# Designing a minibinder against a wax moth Kunitz protein

An isoleucine sat at the heart of this site, a greasy side chain just past a long run of acidic residues. It belonged to our target, the Kunitz-type serine protease inhibitor LmKTT-1c-like from Galleria mellonella.

The target sequence was: MYKLIVLMAFLFLHATACDDDDEDDDEPDICNLRLDVGSGSESITRYGFIGSRGCIPFTYKGNGGNANNFSTRSACHRFCIY

The 71-residue minibinder began as: SSSAAAASGDALEVLRLLREAIRKMKEKGIPDHQAALITRYFKQMRNKKKAKRQLRKLLDVVDDLDSDDAS

This is the structural model for those sequences.
Amino acid sequence: MYKLIVLMAFLFLHATACDDDDEDDDEPDICNLRLDVGSGSESITRYGFIGSRGCIPFTYKGNGGNANNFSTRSACHRFCIY
Amino acid sequence: SSSAAAASGDALEVLRLLREAIRKMKEKGIPDHQAALITRYFKQMRNKKKAKRQLRKLLDVVDDLDSDDAS
Repeated sequence: MYKLIVLMAFLFLHATACDDDDEDDDEPDICNLRLDVGSGSESITRYGFIGSRGCIPFTYKGNGGNANNFSTRSACHRFCIY
Repeated sequence: SSSAAAASGDALEVLRLLREAIRKMKEKGIPDHQAALITRYFKQMRNKKKAKRQLRKLLDVVDDLDSDDAS
């Protein structure tokens, strides 16, 4: 059911040549995801992007979280800033 | 009549790029949990144009880590 609706919407979207940023964008980019320390008992230094603050370190607990979670500051900087 | 499969070119491209990104992340020593978070994000993404753009950037970042940060 959900797959058929997505496929039909896909066909109609191909017929509408909209601008690249004008789509129904309710999904935040990786860099716009809220920092999430996750859960668990680990204490791992990770880097995440925060709008006007740039890439900042946070202590990741080892489980869960989201993709705004980089192992090095360089990776975060190049993905979210560059 | 048979219109369902032919219109998924962007979705297939996203999957291809994601598979390549996963392989490169593992080759560069990206932690498994980080790779899994990134993979889940892109597999769940509905906006294929946005996903493709972000995946191309991810591949660029992973490549730069190897060429610049020599780890």

Every structure and outcome here reflected a computed view of the interface, not a laboratory measurement.

At the start, the binder's Tyr41, Phe42 and Gln54 gathered around that isoleucine, the target's Ile30. Each round made substitutions in the best binder so far, which I'll call the reference.

## Round 1: Asp32→Glu

The binder's Asp32, in helix 2, had no lasting contact with the target. The variant was predicted to bind about as well as the reference. Glutamate made no contact either, so a longer side chain of the same charge probably mattered little. The reference stood.

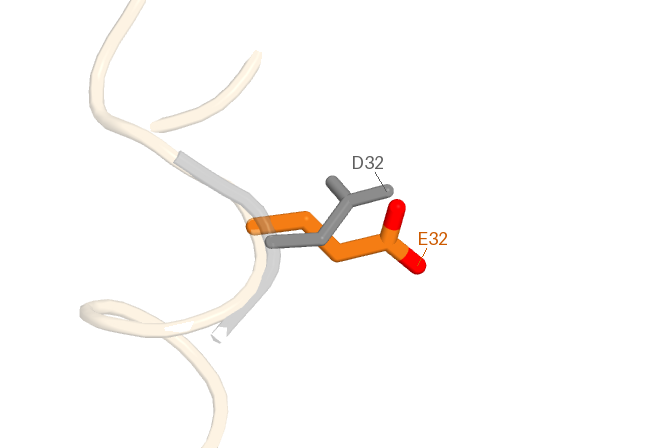
Asp32→Glu, with the old side chain gray and the new one orange; target residues, blue in these close-ups, were too distant to draw. Only one of the repeated predictions is pictured each time, with dashes for its possible hydrogen bonds; the discussion ignores those that don't recur across predictions.

## Round 2: Gln34→Leu/Leu37→Met/Arg53→Val

In helix 2, Gln34 hydrogen-bonded to the target's Ser71 and leaned on Phe70, while Leu37 covered the target's Gly65, Asn66 and Asn69. Arg53, in helix 3, paired with the target's Asp21.

The predicted outcome was a large loss of binding, and the variant was dropped. It could not be placed reliably on the target. Losing two polar partners may have hurt, but no substitution was isolated.

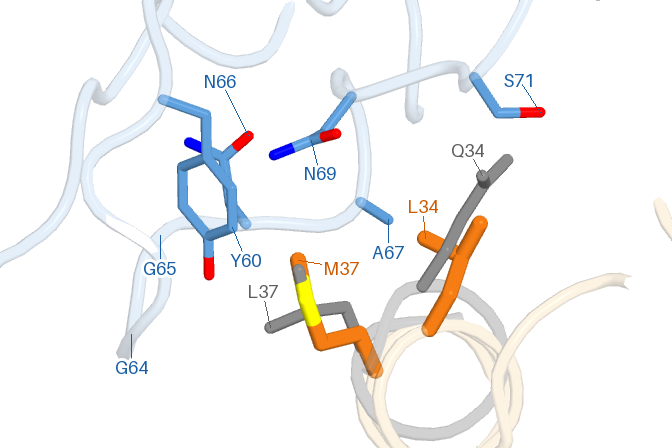
Gln34→Leu/Leu37→Met, laid onto the earlier pose near the target's Gly65, Asn66, Asn69 and Ser71.

## Round 3: Gly9→Val/Lys48→Arg/Lys50→Met/Leu65→Val

Lys50, in helix 3, formed salt bridges with the target's Asp25 and Asp29 and hydrogen-bonded to its Glu27 backbone. The binder's loop residue Leu65 rested on the target's Ala75, while binder positions 9 and 48 were free.

Toward the target, this variant was modelled as the weaker binder and was set aside. Its position was uncertain. Methionine cannot replace lysine's polar bonds, which offered one possible explanation among several changes.

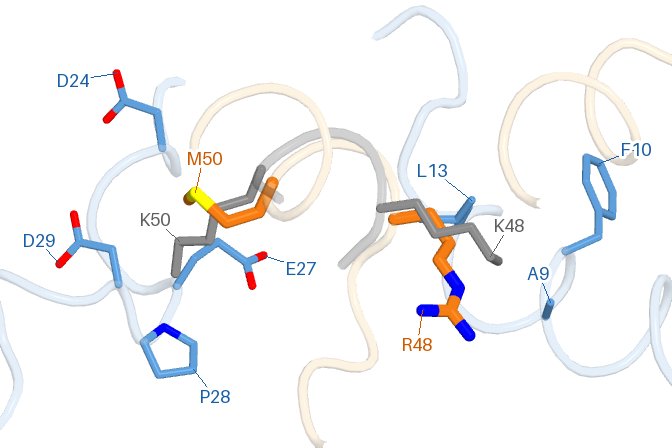
Lys50→Met/Lys48→Arg, with target residues including Asp24, Glu27, Pro28 and Asp29.

## Round 4: His33→Asp/Thr39→Ile/Ser71→Gln

His33, in helix 2, lay against the target's Tyr60. The binder's Thr39 and its terminal Ser71 had no regular partners.

In summary, the prediction was an improvement, and this became the reference. Asp33 formed a salt bridge with the target's Arg46, while the other new residues stayed unengaged. That charge pair was the likeliest cause, though it was not tested alone.

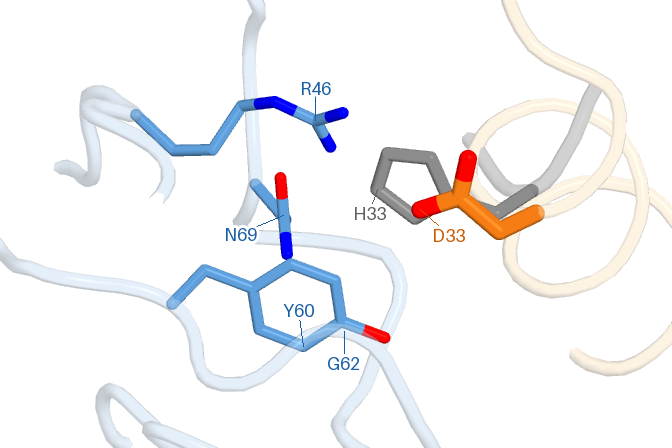
His33→Asp beside the target's Arg46, Tyr60, Gly62 and Asn69.

## Round 5: Leu37→Asn

Leu37 lay across the target loop carrying Gly65, Asn66 and Asn69. The computed interaction benefited from the substitution, which was carried forward.

Asn37 kept touching the target's Asn66 and hydrogen-bonded to the backbone there and at Gly64. The binder's Asp33 also settled against the target's Tyr60. Glycine-rich loops leave their backbone accessible, which plausibly suited a small amide in this version of the binder.

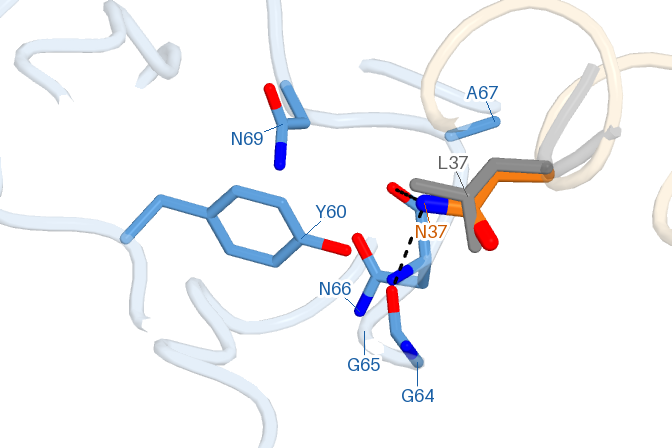
Leu37→Asn with the target's Gly64, Gly65, Asn66 and Asn69.

## Round 6: Arg46→Glu/Lys49→Arg/Lys57→Pro/Ala70→Leu

The binder's own Arg46, in a loop, held the target's Glu27 by a salt bridge and a backbone hydrogen bond. Lys57 bonded to the target backbone at Phe79 and Tyr82. Lys49 and Ala70 grazed the target's Asp21 and Thr72, respectively.

Predicted binding was greatly diminished, so the reference stayed. No trustworthy arrangement emerged. Charge repulsion at the target's Glu27 and a proline inside helix 3 were both reasonable suspects.

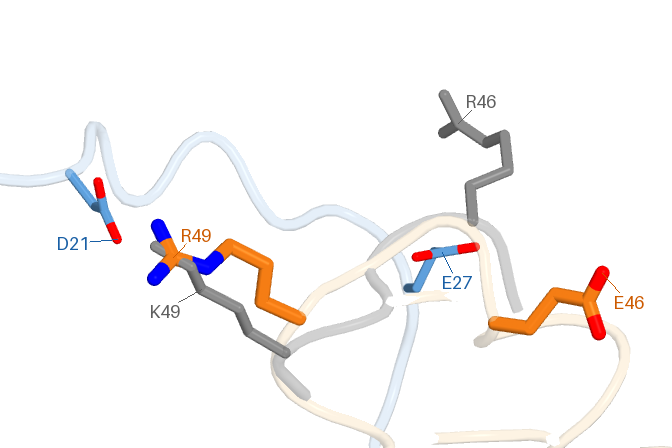
Arg46→Glu/Lys49→Arg, laid onto the earlier pose near the target's Asp21 and Glu27.

## Round 7: Pro31→Arg/Gln34→Glu/Lys50→Asn

The loop residue Pro31 touched the target's Arg46 and Ser71. Gln34 met the target's Asn69 and Phe70, and Lys50 engaged its Glu27 and Asp29.

The variant was expected to bind about as avidly as the reference and was not kept. Arg31 paired with the target's Glu42 but approached its positive Arg46. Glu34 bonded to the target's Ser71 backbone. The target's Asp29 took a hydrogen bond from Asn50 and a new salt bridge from the binder's Arg53. Gains and losses apparently balanced.

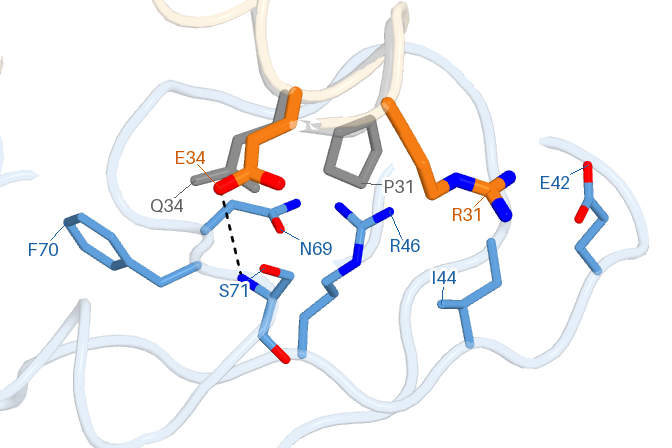
Gln34→Glu/Pro31→Arg with the target's Glu42, Arg46, Asn69, Phe70 and Ser71.

## Round 8: Gln34→Phe/Gln44→Thr/Arg46→Tyr

Gln34 bonded to the target's Asn69 backbone and touched Phe70. The binder's Gln44 brushed the target's Glu27, which binder Arg46 held by a salt bridge.

The computed outcome was a severe loss of binding, and the variant was discarded. It found no dependable placement. Aromatic rings may have suited these polar positions poorly, although their effects could not be separated.

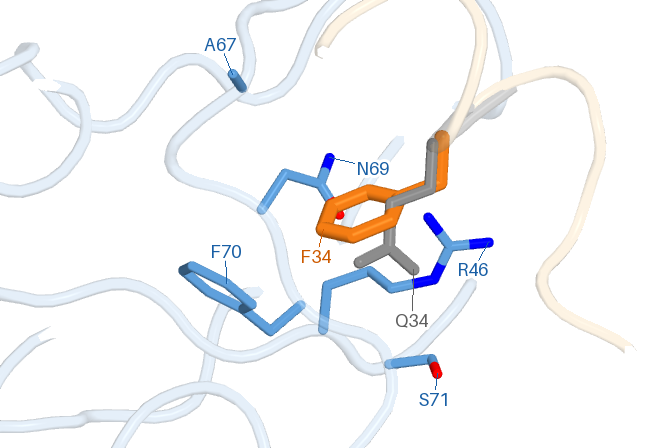
Gln34→Phe, laid onto the earlier pose near the target's Arg46, Asn69, Phe70 and Ser71.

## Round 9: Pro31→Arg/Tyr41→Phe/Arg46→Trp/Asp69→Asn

Tyr41, in helix 2, nestled among the target's Asp29, Ile30, Leu33 and Ala67, bonding to the backbone of Pro28 and Ile30. The binder's Pro31 touched the target's Arg46 and Ser71, binder Arg46 held the target's Glu27, and Asp69 skimmed the target's Ser74 and Arg78.

Built from the reference, this variant was the weaker binder in prediction and went no further. Phe41 filled the same pocket without the hydrogen bonds, and Trp46 and Asn69 lost contact. Arg31 again met both the target's Glu42 and its like-charged Arg46. The missing hydroxyl and the lost Glu27 salt bridge probably contributed.

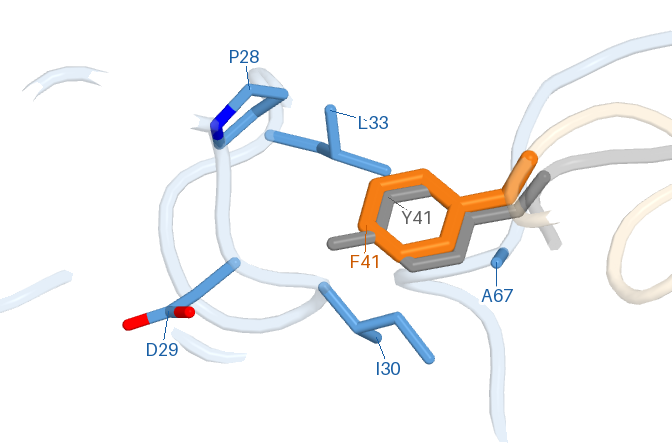
Tyr41→Phe among the target's Pro28, Asp29, Ile30, Leu33 and Ala67.

## Round 10: Arg40→Val

Arg40 reached from helix 2 to hydrogen-bond with the target's Gly65 backbone. The modelled interaction suffered, and arginine stayed. Valine made no lasting contact, presumably being too short and nonpolar to replace that bond.

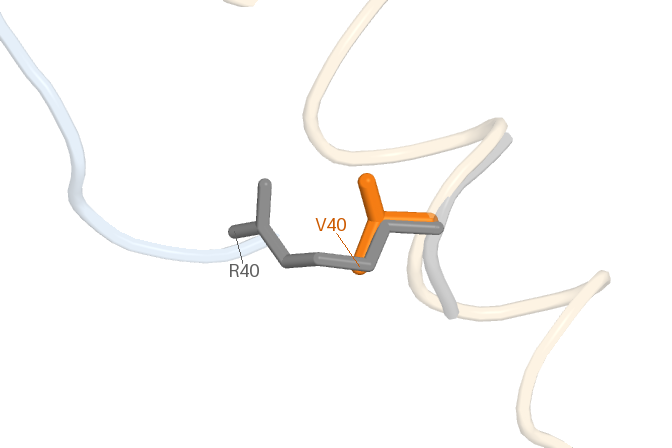
Arg40→Val, with the old binder laid onto the new pose and no target residue near enough to draw.

## Round 11: Ala35→Val

Ala35, also in helix 2, had no partner on the target. The prediction amounted to an improvement, and valine joined the reference.

Val35 made no contact either. Next door, Gln34 gained a hydrogen bond to the target's Ser71, while some nearby packing disappeared. A small shift of the helix may have been responsible.

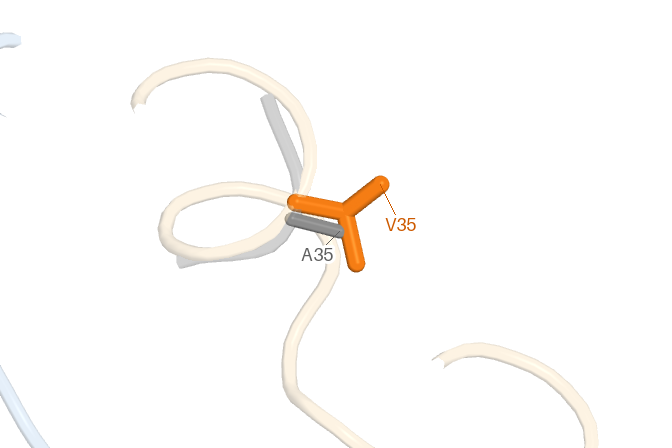
Ala35→Val, with no target residue close enough to show.

## Round 12: Ser8→Leu/Leu15→Glu/Lys26→Arg/Asp32→Glu

Ser8, Leu15 and Lys26 lay in helix 1 and Asp32 in helix 2, all outside the interface. Predicted binding was enhanced, and all four substitutions were kept. None of the new residues engaged the target, so contacts did not explain the gain.

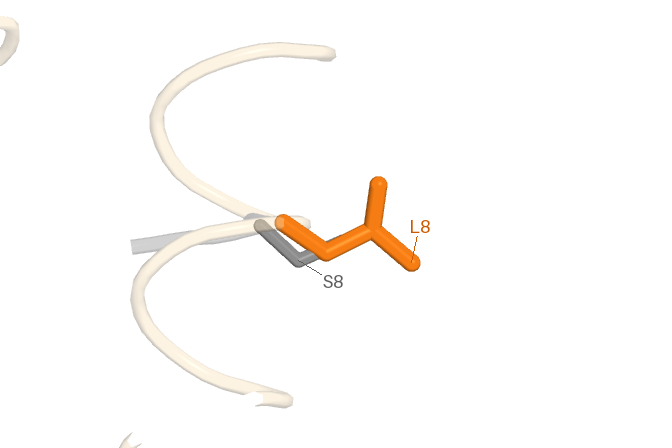
Ser8→Leu, with no target residue in drawing range.

## Round 13: Lys43→Thr

Lys43, in helix 2, made no consistent target contact. The variant was predicted to bind about as well as the reference, which remained in place. Threonine was equally unengaged, probably explaining the indifference.

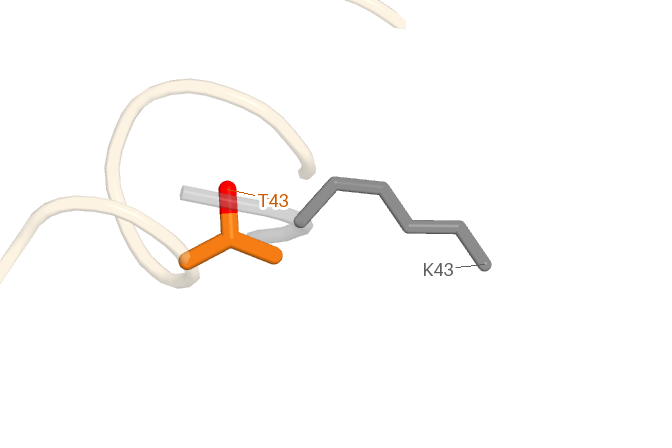
Lys43→Thr, with no target residue near enough to appear.

## Round 14: Ser2→Pro/Ala6→Glu/Lys43→Thr/Lys52→Ile

Ser2 and Ala6 sat near the binder's amino terminus, and the lysines in helices 2 and 3. None held the target.

The computed outcome was a gain in binding, giving a new reference. The replacements also stayed off the interface, leaving the gain unexplained. Lys43→Thr alone had been neutral, which pointed toward its companions or the combination.

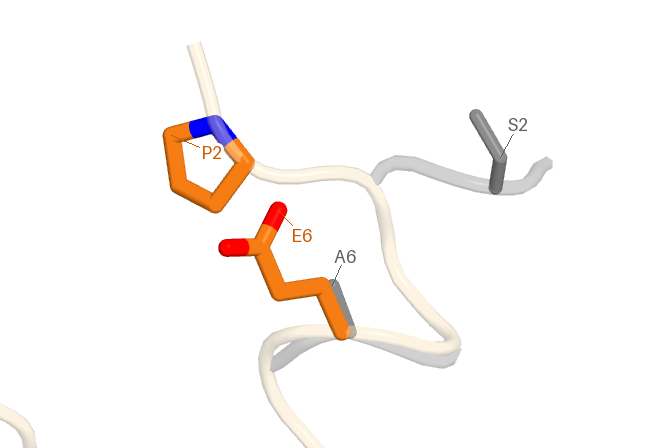
Ser2→Pro/Ala6→Glu, with the old binder laid onto the new pose and no target residue close enough to draw.

## Round 15: Tyr41→Trp/Gln54→Gly/Lys57→Tyr/Gln71→Asn

Tyr41 and Gln54 both bonded to the target's Ile30 backbone and touched Asp29. Lys57 held the target's Phe79 and Tyr82, and Gln71 grazed its Thr72.

This variant was modelled as by far the weaker binder and was abandoned. Its docking was unresolved. Tryptophan may have crowded the pocket, while glycine may have cost a hydrogen bond and loosened helix 3.

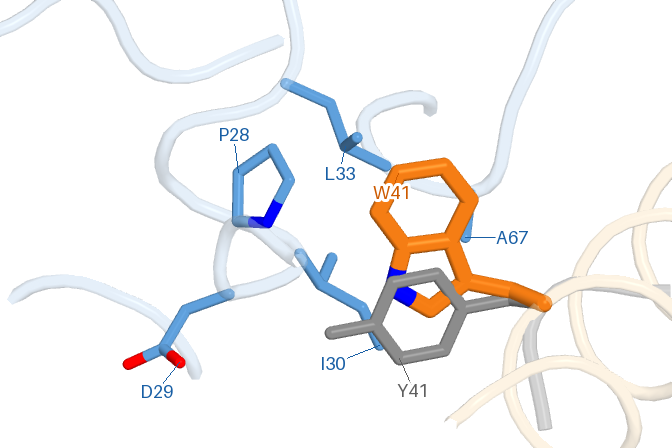
Tyr41→Trp, laid onto the earlier pose among the target's Pro28, Asp29, Ile30, Leu33 and Ala67.

## Round 16: Lys50→Tyr

Lys50 now bridged the target's Asp24 and Asp29 and bonded to its Glu27 backbone. In short, the prediction was a major setback, and lysine stayed.

Tyr50 merely rested against the target's Glu27, and the binder's Asn47 lost its bond to that residue. Unlike the earlier asparagine, tyrosine offered the target's Asp29 no hydrogen bond, suggesting that this acidic patch needed a well-placed polar partner.

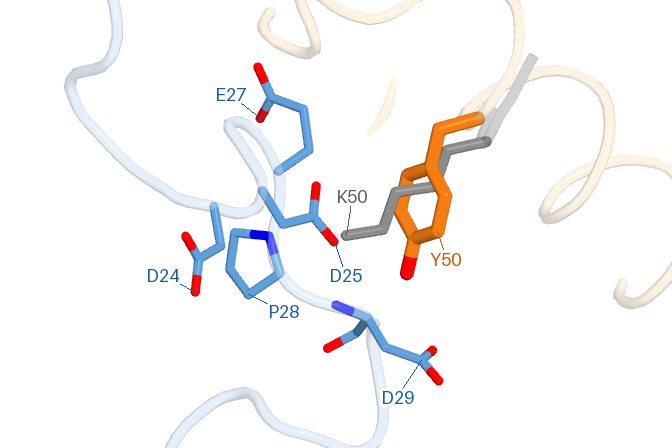
Lys50→Tyr with the target's Asp24, Asp25, Glu27, Pro28 and Asp29.

## Round 17: Tyr41→Ala/Asn47→Arg/Val61→Ala/Asp69→Gln

Tyr41 filled the pocket at the target's Ile30, and Asn47 bonded through its backbone to the target's Glu27. Val61, in helix 3, lay on the target's Arg78 and Phe79, while Asp69 brushed its Thr72.

The predicted interaction suffered badly, and the reference held. Ala41 retained only the target's Ile30, and Ala61 only its Arg78. Arg47 just skimmed the acidic run, and Gln69 touched nothing steadily. Lost packing and hydrogen bonds likely outweighed new salt bridges elsewhere.

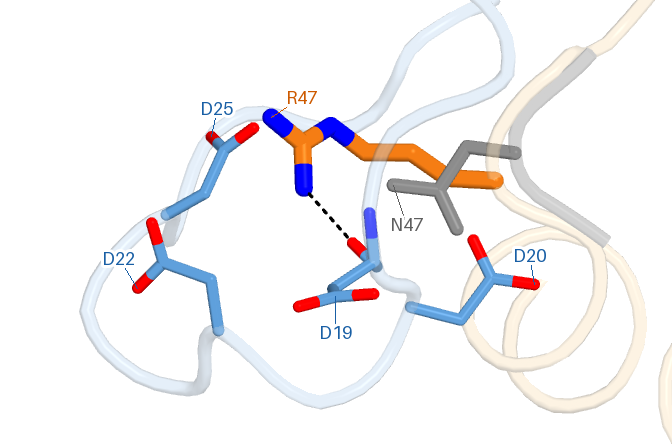
Asn47→Arg, with the old binder laid onto the new pose near the target's Asp19, Asp20, Asp22 and Asp25.

## Round 18: Asn37→Leu

Asn37 bonded to the target backbone at Gly64 and Asn66, and this substitution restored the original residue. Computed binding was essentially unaffected, so asparagine remained.

Leu37 again covered the target's Gly65, Asn66 and Asn69, and Gln34 found bonds to the target backbone at Asn69 and Ser71. These may have compensated, so asparagine's earlier advantage seemed to depend on its surroundings.

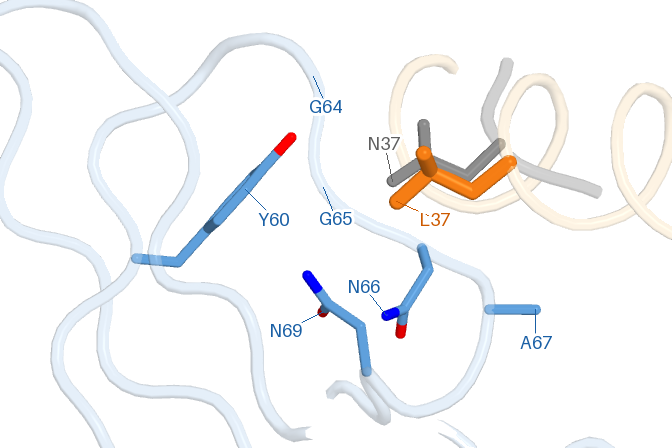
Asn37→Leu with the target's Gly64, Gly65, Asn66 and Asn69.

## What this target wanted

The best design came from round 14 and also carried the substitutions of rounds 4, 5, 11 and 12. It was predicted to bind far better than the start, with a confidently modelled interface.

Its sequence was: SPSAAEALGDALEVERLLREAIRKMREKGIPEDQVANIIRYFTQMRNKKKAIRQLRKLLDVVDDLDSDDAQ

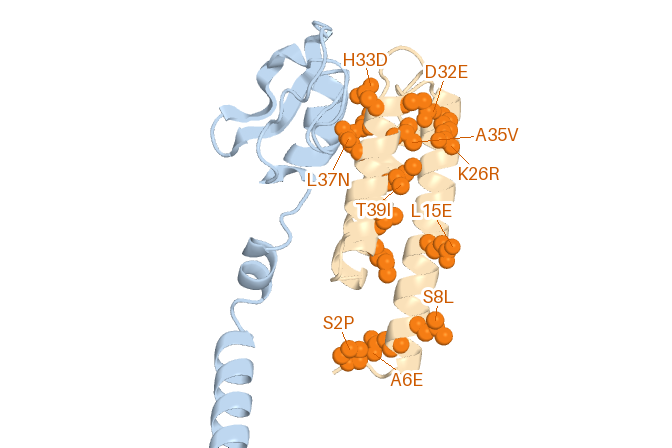
The final complex, with the target pale blue, the binder pale orange and side chains that differ from the start as orange spheres.

At the center, the predictions favored tyrosine at binder position 41, offering a ring for the pocket and a hydroxyl for the target backbone, with Phe42 and Gln54 alongside. Facing the acidic run, they favored the binder's Arg46 and Lys50, although Asn50 was tolerated in one combination.

Along the target's glycine-rich loop, they favored Arg40 and accepted either asparagine or leucine at position 37. Acidic Asp33 and Asp64 faced the target's Arg46 and Arg78, respectively, and position 34 fared best when polar. The binder's Lys57, Leu58 and Val61 covered the target's Phe79. Some gains also arose away from the interface, for unclear reasons.

The clearest things to avoid, each tested alone, were valine at binder position 40 and tyrosine at 50. With less certainty, because the substitutions came in groups, the predictions also disfavored replacing the binder's Tyr41 or Arg46, making position 34 hydrophobic, and putting proline or glycine into helix 3.